Variants of an antibody Fv against a Pseudomonadota cytoplasmic protein

The binder covers a mostly helical surface on a small cytoplasmic protein from Pseudomonadota, where leucines and a proline lie among acidic and other polar side chains. It is an antibody Fv, with a heavy and a light chain. The structures and effects on binding described here are all computed, and none is measured.

Target sequence: MKPEDLHRLVTMQMPYGKYKGRLLADLPGNYLNWFAREGFPPGEIGRLLALMQELDHNGLKPLLDPLRVPGQR

Starting design: VH: QVQLVQSGAEVKKPGSSVKVSCKASGYTFTSYAIHWVRQAPGQGLEWMGIIFTLTRLTYYNQRFKGRVTITADESTSTAYMELSSLRSEDTAVYYCARTGEGEPVLLYWGQGTLVTVSS VL: DIVMTQTPLSLSVTPGQPASISCRSSQSLLAANGDTLLHWYLQKPGQSPQLLIYKVSNRASGVPDRFSGSGSGTDFTLKISRVEAEDVGVYYCMQSTFLPFTFGQGTKLEIK

Co-folded model of the target and the binder:
């Protein structure tokens, strides 16, 4: 994992599924936990979802707030 | 249940490195982050950094600027903290701690590892 | 870095009497999700720190109800309604709203 991956959580949108178009950092915890139980997708999206799930599970999601671009909530 | 058991005390010379281990048990290792905190004798607590044990992402307190490296080994449920270029002011007790359940707190703590740096 | 300032740094209390410890942060600890990420730890003599209070006012599991926390923004208080001998140690506030996490200097509580 690289430091720029945190930045991608607040800039990259979910490319498919129920929350297509929502920033990865704004995905609901239940949705992230579903991936953790069923398996994260392969590739970059799966890596970033795993990171987002880990931040959310450890209560560290607020650490992303300073990285957000204004108006992209 | 949840236990964090650290490696034993170490005596080091200035300029050398130390690697402290933290073996976790009683929970799924990759579900919770591990923090490292140190305490110089008679002093307060200083947060050193965190590792997210699933993704291996680390964040370090910049006060240690490249001297600290935190790693984790899932197969042994063990986190490690290595501090290089040791100085006498690095003499401290080093703690590992597990993050809380959905809360960014230091919930379970290891017993601490005294590292003494002396010439 | 967020500076956490505790007062007093040392406190000597007669058993059964109240104690109060102040913690001030250099910036608001209110996160965007509405949580205020200010926590209190106790380090008893010869022991590792233990979580007492999280998110200002929530007692950790097993912590007696004589411990209470309050405050908002930048000003926080830990209170012990009736100090007991087992409460001796050093109390630390900590913030986890911003990286790096930072602690107050500690407040040593002793029994008179």
């Amino acid at each position: 994992m690289k430091p720029e991956d945190l930045h991608r959580l607040v800039t990259m949108q979910m490319p498919y599924g129920k929350y297509k178009g929502r920033l990865l950092a704004d995905l609901p915890g239940n949705y992230l936990n579903w991936f953790a139980r069923e398996g994260f997708p392969p590739g970059e999206i799966g890596r970033l979802l795993a990171l987002m799930q880990e931040l959310d599970h450890n209560g560290l999601k607020p650490l992303l707030d300073p990285l957000r671009v204004p108006g992209q909530r | 249940q949840v236990q964090l058991v650290q490696s034993g005390a170490e005596v080091k010379k200035p300029g050398s490195s130390v690697k402290v281990s933290c073996k976790a048990s009683g929970y799924t290792f990759t579900s919770y982050a591990i923090h490292w905190v140190r305490q110089a004798p008679g002093q307060g607590l200083e947060w050193m950094g965190i590792i997210f044990t699933l993704t291996r992402l680390t964040y370090y307190n910049q006060r240690f600027k490249g001297r600290v490296t935190i790693t984790a080994d899932e197969s042994t449920s063990t986190a490690y903290m290595e501090l290089s270029s040791l100085r006498s002011e690095d003499t401290a007790v080093y703690y590992c701690a597990r993050t809380g359940e959905g809360e960014p707190v230091l919930l379970y703590w290891g017993q601490g590892t005294l590292v003494t740096v002396s010439s | 870095d967020i500076v956490m300032t505790q007062t007093p740094l040392s406190l000597s209390v007669t058993p059964g009497q109240p104690a109060s410890i102040s913690c001030r942060s250099s910036q608001s600890l209110l996160a965007a999700n509405g949580d205020t990420l200010l926590h209190w730890y106790l380090q008893k003599p010869g022991q590792s720190p233990q979580l007492l209070i999280y998110k200002v006012s929530n007692r950790a599991s097993g912590v007696p109800d004589r411990f209470s926390g309050s405050g908002s923004g930048t000003d926080f208080t830990l209170k012990i309604s009736r100090v007991e001998a087992e409460d001796v140690g050093v109390y630390y506030c900590m913030q986890s709203t911003f990286l790096p996490f930072t602690f107050g200097q500690g407040t040593k509580l002793e029994i008179k």

Numbering runs sequentially along each chain, and binder residues are marked heavy or light. At the start, CDR-H2 lies against target E54 and the neighbouring leucines, CDR-H1 and CDR-H3 meet the stretch from target H57 to L60, and the light chain covers target L60, P62, L63 and D65. Each variant is compared with the reference, the best design so far.

Heavy P104L, in CDR-H3, is predicted to impair binding severely. The proline rests against target G59 and L60, whereas the leucine variant cannot be placed on the target with confidence. The compact ring probably both fits this spot and holds the loop in shape.

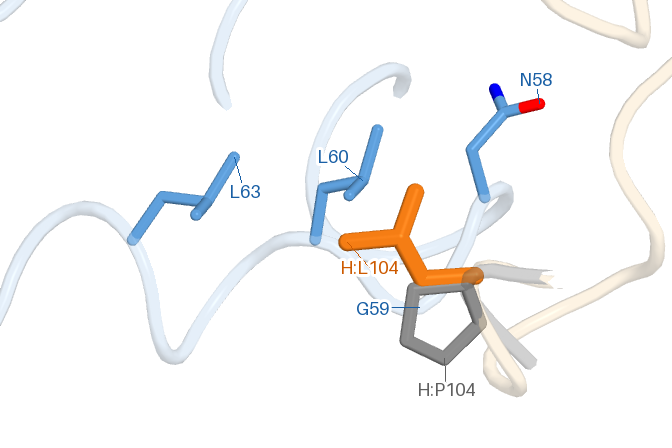
Heavy P104L laid onto the reference pose, with the old side chain gray, the new one orange and target N58, G59, L60 and L63 blue. Dashes in these pictures mark polar contacts in a single prediction; the description keeps to bonds found in a majority of the models.

Heavy E103H, also in CDR-H3, is predicted to be tolerated without benefit, so the reference stands. Either side chain only grazes target N58 and G59. Heavy E101 comes to rest against target H57, to no evident advantage.

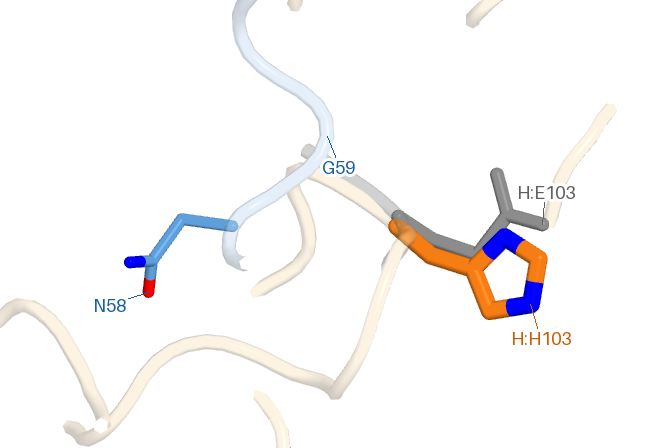
Heavy E103H beside target N58 and G59.

The calculation neither favors nor disfavors heavy G100R in the same loop. The glycine scarcely reaches target H57, and arginine finds no lasting partner. Heavy T55 and E101 gain packing on target E54 and H57, while heavy T99 loses target N58, light L37 loses target P62 and light A32 loses its hydrogen bond to target D65. These shifts may cancel out.

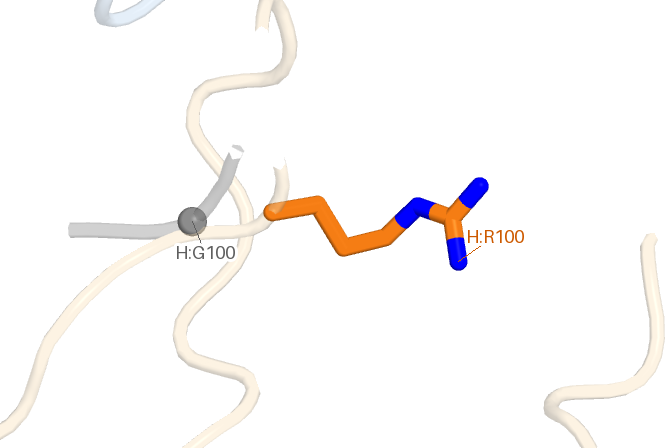
Heavy G100R, with no target residue near enough to draw.

Light A32E, in CDR-L1, is predicted to leave binding about the same. The backbone hydrogen bond and packing with target D65 persist, although like charges now sit close together and light F101 loses contact with target L60. A contact made through the backbone may depend little on the side chain.

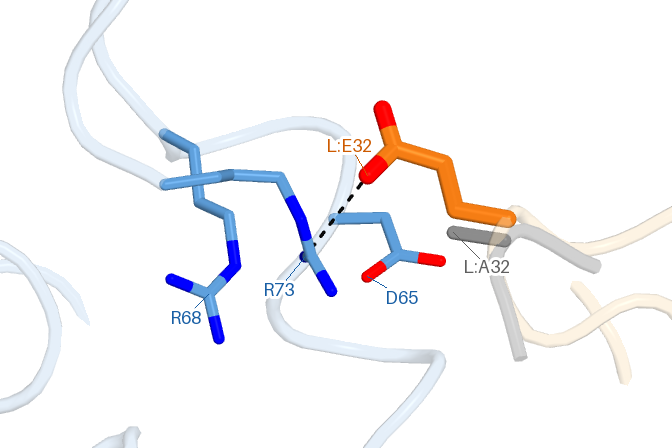
Light A32E with target D65, R68 and R73.

Light F98L, in CDR-L3, is predicted to improve binding, and this variant becomes the reference. Phenylalanine brushes target L63, and leucine brushes both L63 and P66. Such faint contacts do not explain the gain.

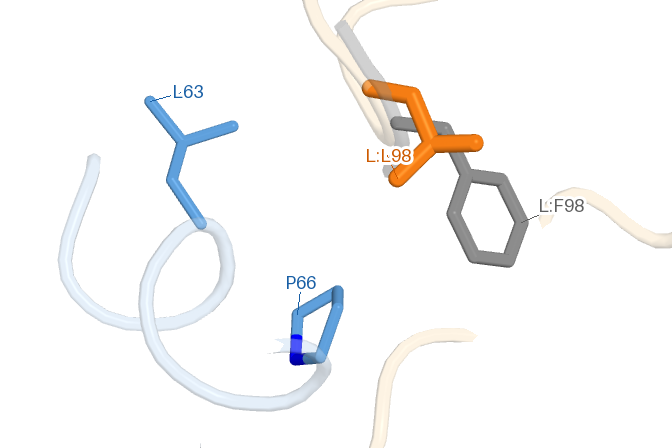
Light F98L near target L63 and P66.

Heavy Y32E, in CDR-H1, is disfavored by the calculation and is not kept. Tyrosine lies against target H57, and glutamate replaces that packing with a hydrogen bond. The broad aromatic contact with the histidine appears to be worth more than the polar one.

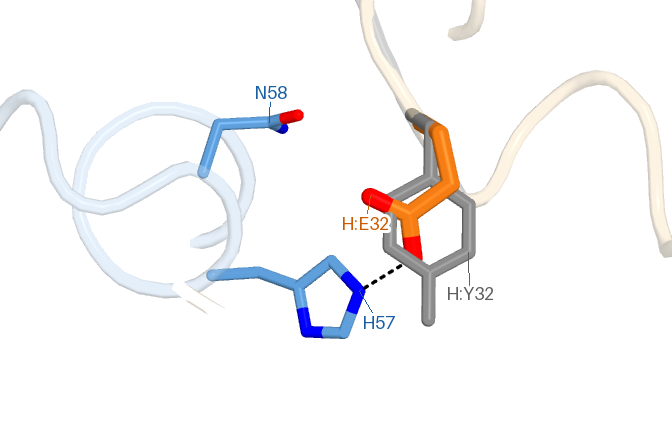
Heavy Y32E with target H57 and N58.

Light A32S is predicted to be tolerated, with no gain. In the current reference the alanine simply leans on target D65, while serine hydrogen-bonds to it through backbone and side chain. Heavy L57 also picks up target L6. The new bonds may only repay the cost of taking these polar groups out of water.

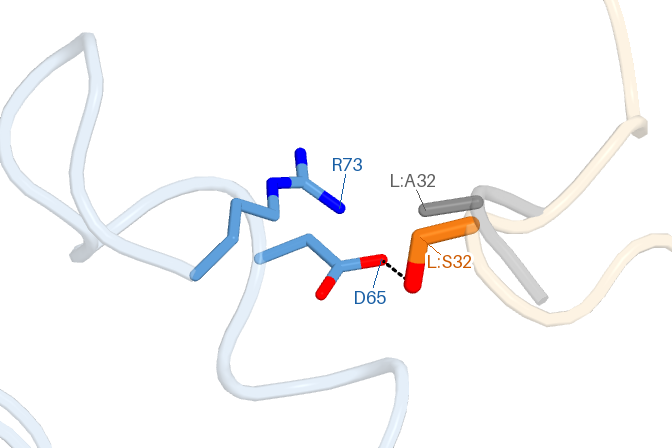
Light A32S beside target D65 and R73.

Heavy F52W, in CDR-H2, is predicted to destabilize the complex greatly. Phenylalanine sits against target E54, L55 and L60, at the centre of the site, and with tryptophan no reliable binding arrangement emerges. The larger ring system plausibly does not fit.

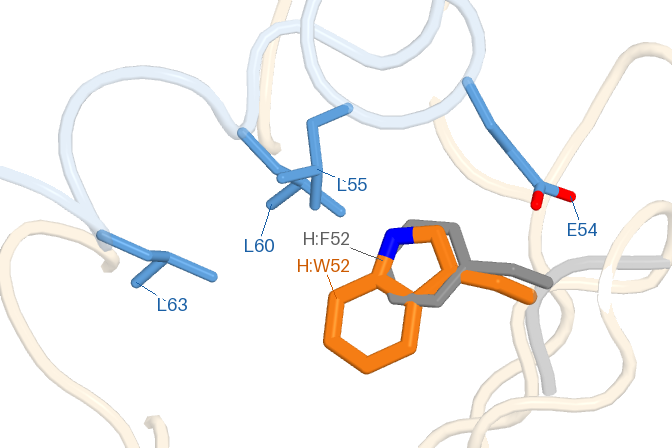
Heavy F52W with target E54, L55, L60 and L63.

Predicted binding hardly changes with heavy T58N, further along CDR-H2. Threonine makes only glancing contact with target M1, and asparagine has no consistent contact, which suggests that this side chain contributes little. Heavy L57 again gains packing on target L6, but the reference stays.

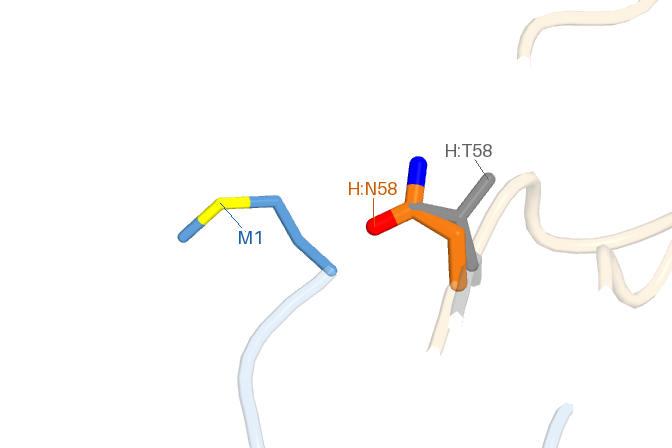
Heavy T58N near target M1.

Heavy E103Y is predicted to impair binding. Tyrosine skims target N58 and G59 just as glutamate does, so the contacts leave the loss unexplained. Histidine is tolerated here in an earlier reference, which argues against loss of the negative charge as the sole cause.

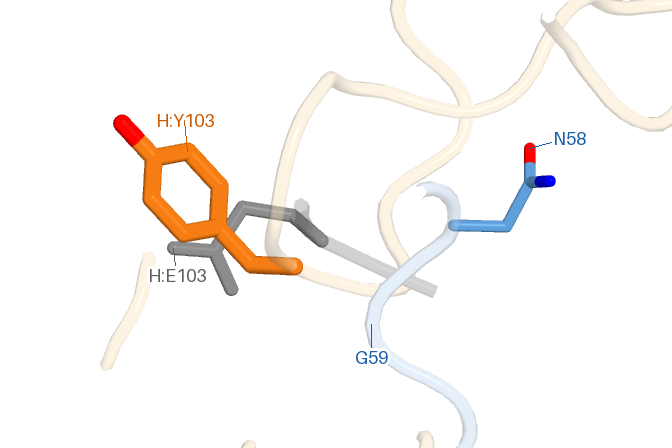
Heavy E103Y beside target N58 and G59.

Heavy G102Y, in CDR-H3, is strongly favored by the calculation and is carried forward with light F98L. Glycine offers only a backbone-to-backbone hydrogen bond with target H57. Tyrosine keeps it, lays its ring against target D56 and H57, and hydrogen-bonds to target N33. Heavy E101 also gains a hydrogen bond to target H57. The side chain seems to fill unused space without disturbing the backbone pairing.

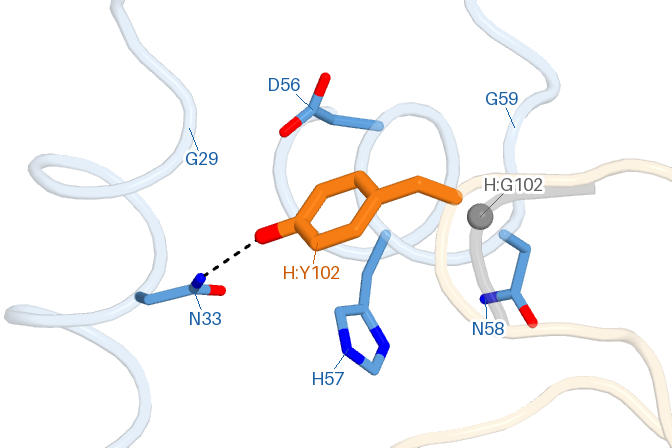
Heavy G102Y with target G29, N33, D56, H57, N58 and G59.

Heavy F52E is predicted to be highly damaging. Phenylalanine contacts target M1, E54, L55 and L60 in this reference. Glutamate retains packing only on target L60, brings its charge close to target E54, and the binder adopts a different pose. Charge repulsion and lost hydrophobic contact are both likely causes.

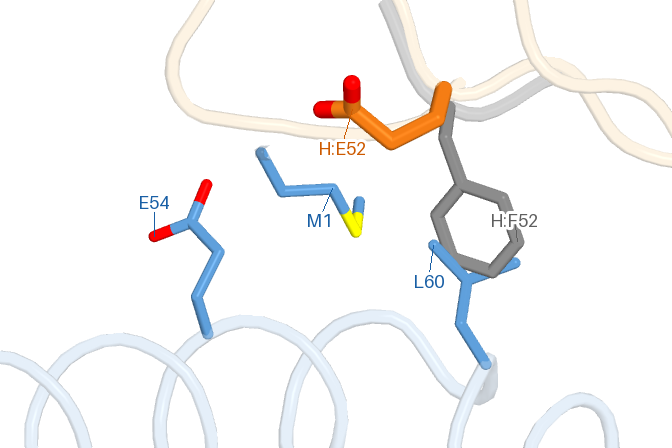
Heavy F52E with target M1, E54 and L60, the old binder laid onto the new pose.

Heavy Y102F is predicted to destabilize the complex, so tyrosine stays. Phenylalanine preserves the packing on target D56 and H57 and the backbone bond, but lacks the hydroxyl that reaches target N33. Since the swap removes only that group, it points to a contribution from this hydrogen bond.

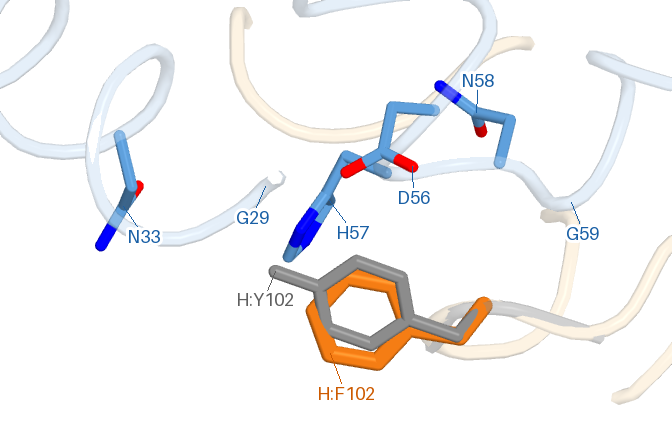
Heavy Y102F with target G29, N33, D56, H57, N58 and G59.

Light T97R, in CDR-L3, is predicted to be advantageous and joins the reference. Threonine hardly reaches target L63. The longer arginine lies along target D65, forms a salt bridge with it and hydrogen-bonds to the backbone of target P62. Its reach and positive charge appear well matched to this acidic edge of the site.

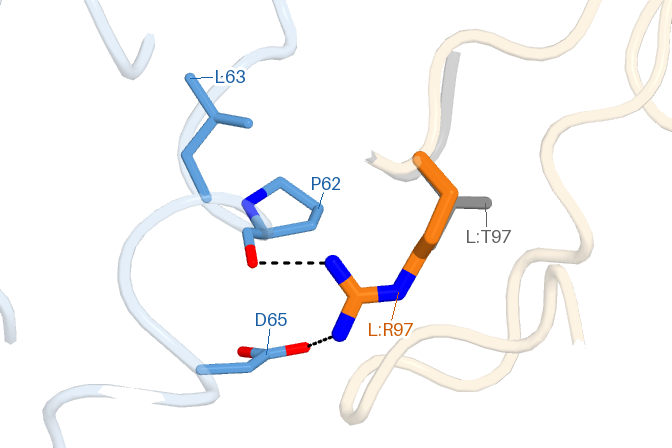
Light T97R with target P62, L63 and D65.

Light A31D, in CDR-L1, is neutral in the calculation and is not adopted. Alanine and aspartate both rest on target P62, and the added charge finds no partner.

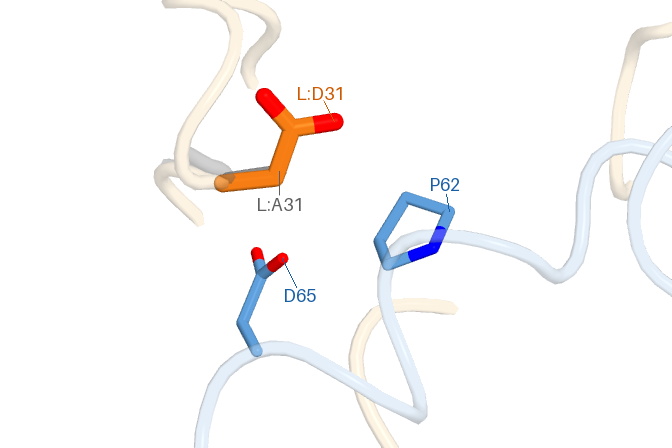
Light A31D near target P62 and D65.

Light A32S, now in the presence of light R97, is again predicted to be tolerated without improving binding. The backbone hydrogen bond to target D65 remains and the hydroxyl adds its own, which seems to count for little in either background.

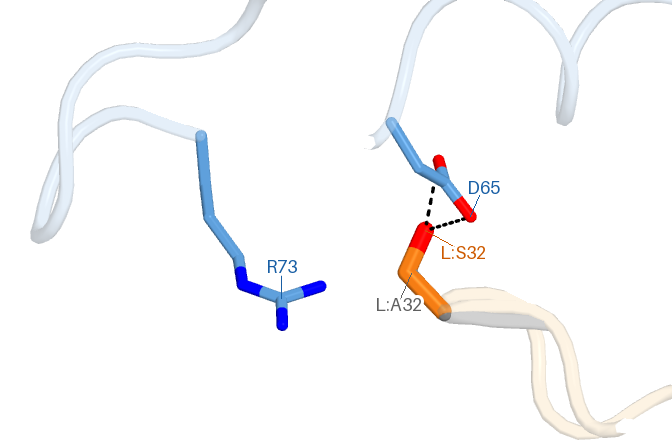
Light A32S with target D65 and R73.

Heavy A33L, in CDR-H1, is predicted neither to stabilize nor to destabilize the complex, and the reference is unchanged. Leucine keeps the backbone hydrogen bond to target N58 and adds packing against target E54 and N58. Heavy S31 gains a backbone bond to target N58, and heavy F52 and L54 reach target L51 and A50, respectively, while heavy Y59 loses target M1. That loss, or the cost of fitting a larger residue, may offset the additions.

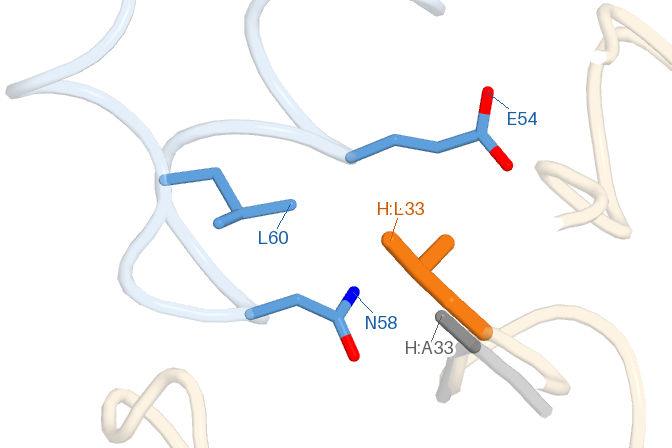
Heavy A33L beside target E54, N58 and L60.

The best design combines heavy G102Y with light T97R/F98L and is predicted to bind far better than the starting design.

Final design: VH: QVQLVQSGAEVKKPGSSVKVSCKASGYTFTSYAIHWVRQAPGQGLEWMGIIFTLTRLTYYNQRFKGRVTITADESTSTAYMELSSLRSEDTAVYYCARTGEYEPVLLYWGQGTLVTVSS VL: DIVMTQTPLSLSVTPGQPASISCRSSQSLLAANGDTLLHWYLQKPGQSPQLLIYKVSNRASGVPDRFSGSGSGTDFTLKISRVEAEDVGVYYCMQSRLLPFTFGQGTKLEIK

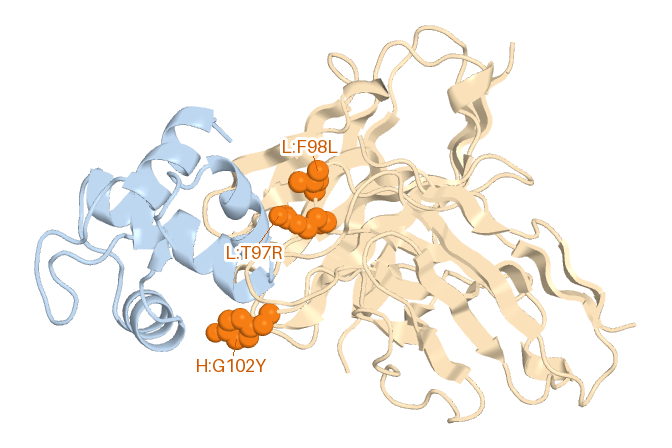
The whole final complex, with the target pale blue, the binder pale orange and the side chains that differ from the start as orange spheres.

The predictions favor a binder that covers the target's hydrophobic centre with closely fitting side chains: phenylalanine at heavy 52 against target L55 and L60, and proline at heavy 104 against target G59 and L60. Around them, CDR-H2 hydrogen-bonds to target E54, and tyrosines at heavy 32 and 102 lie against target H57, the latter also offering its hydroxyl to target N33. Arginine is favored at light 97, where it pairs with target D65, and leucine is preferred to phenylalanine at light 98 for reasons the contacts do not reveal.

Heavy 33, 58 and 100 and light 31 and 32 accept the swaps tried with no predicted gain, even where contacts are added. The calculation argues against tryptophan or glutamate at heavy 52, leucine at heavy 104, glutamate at heavy 32, tyrosine at heavy 103 and removal of the hydroxyl from heavy Y102.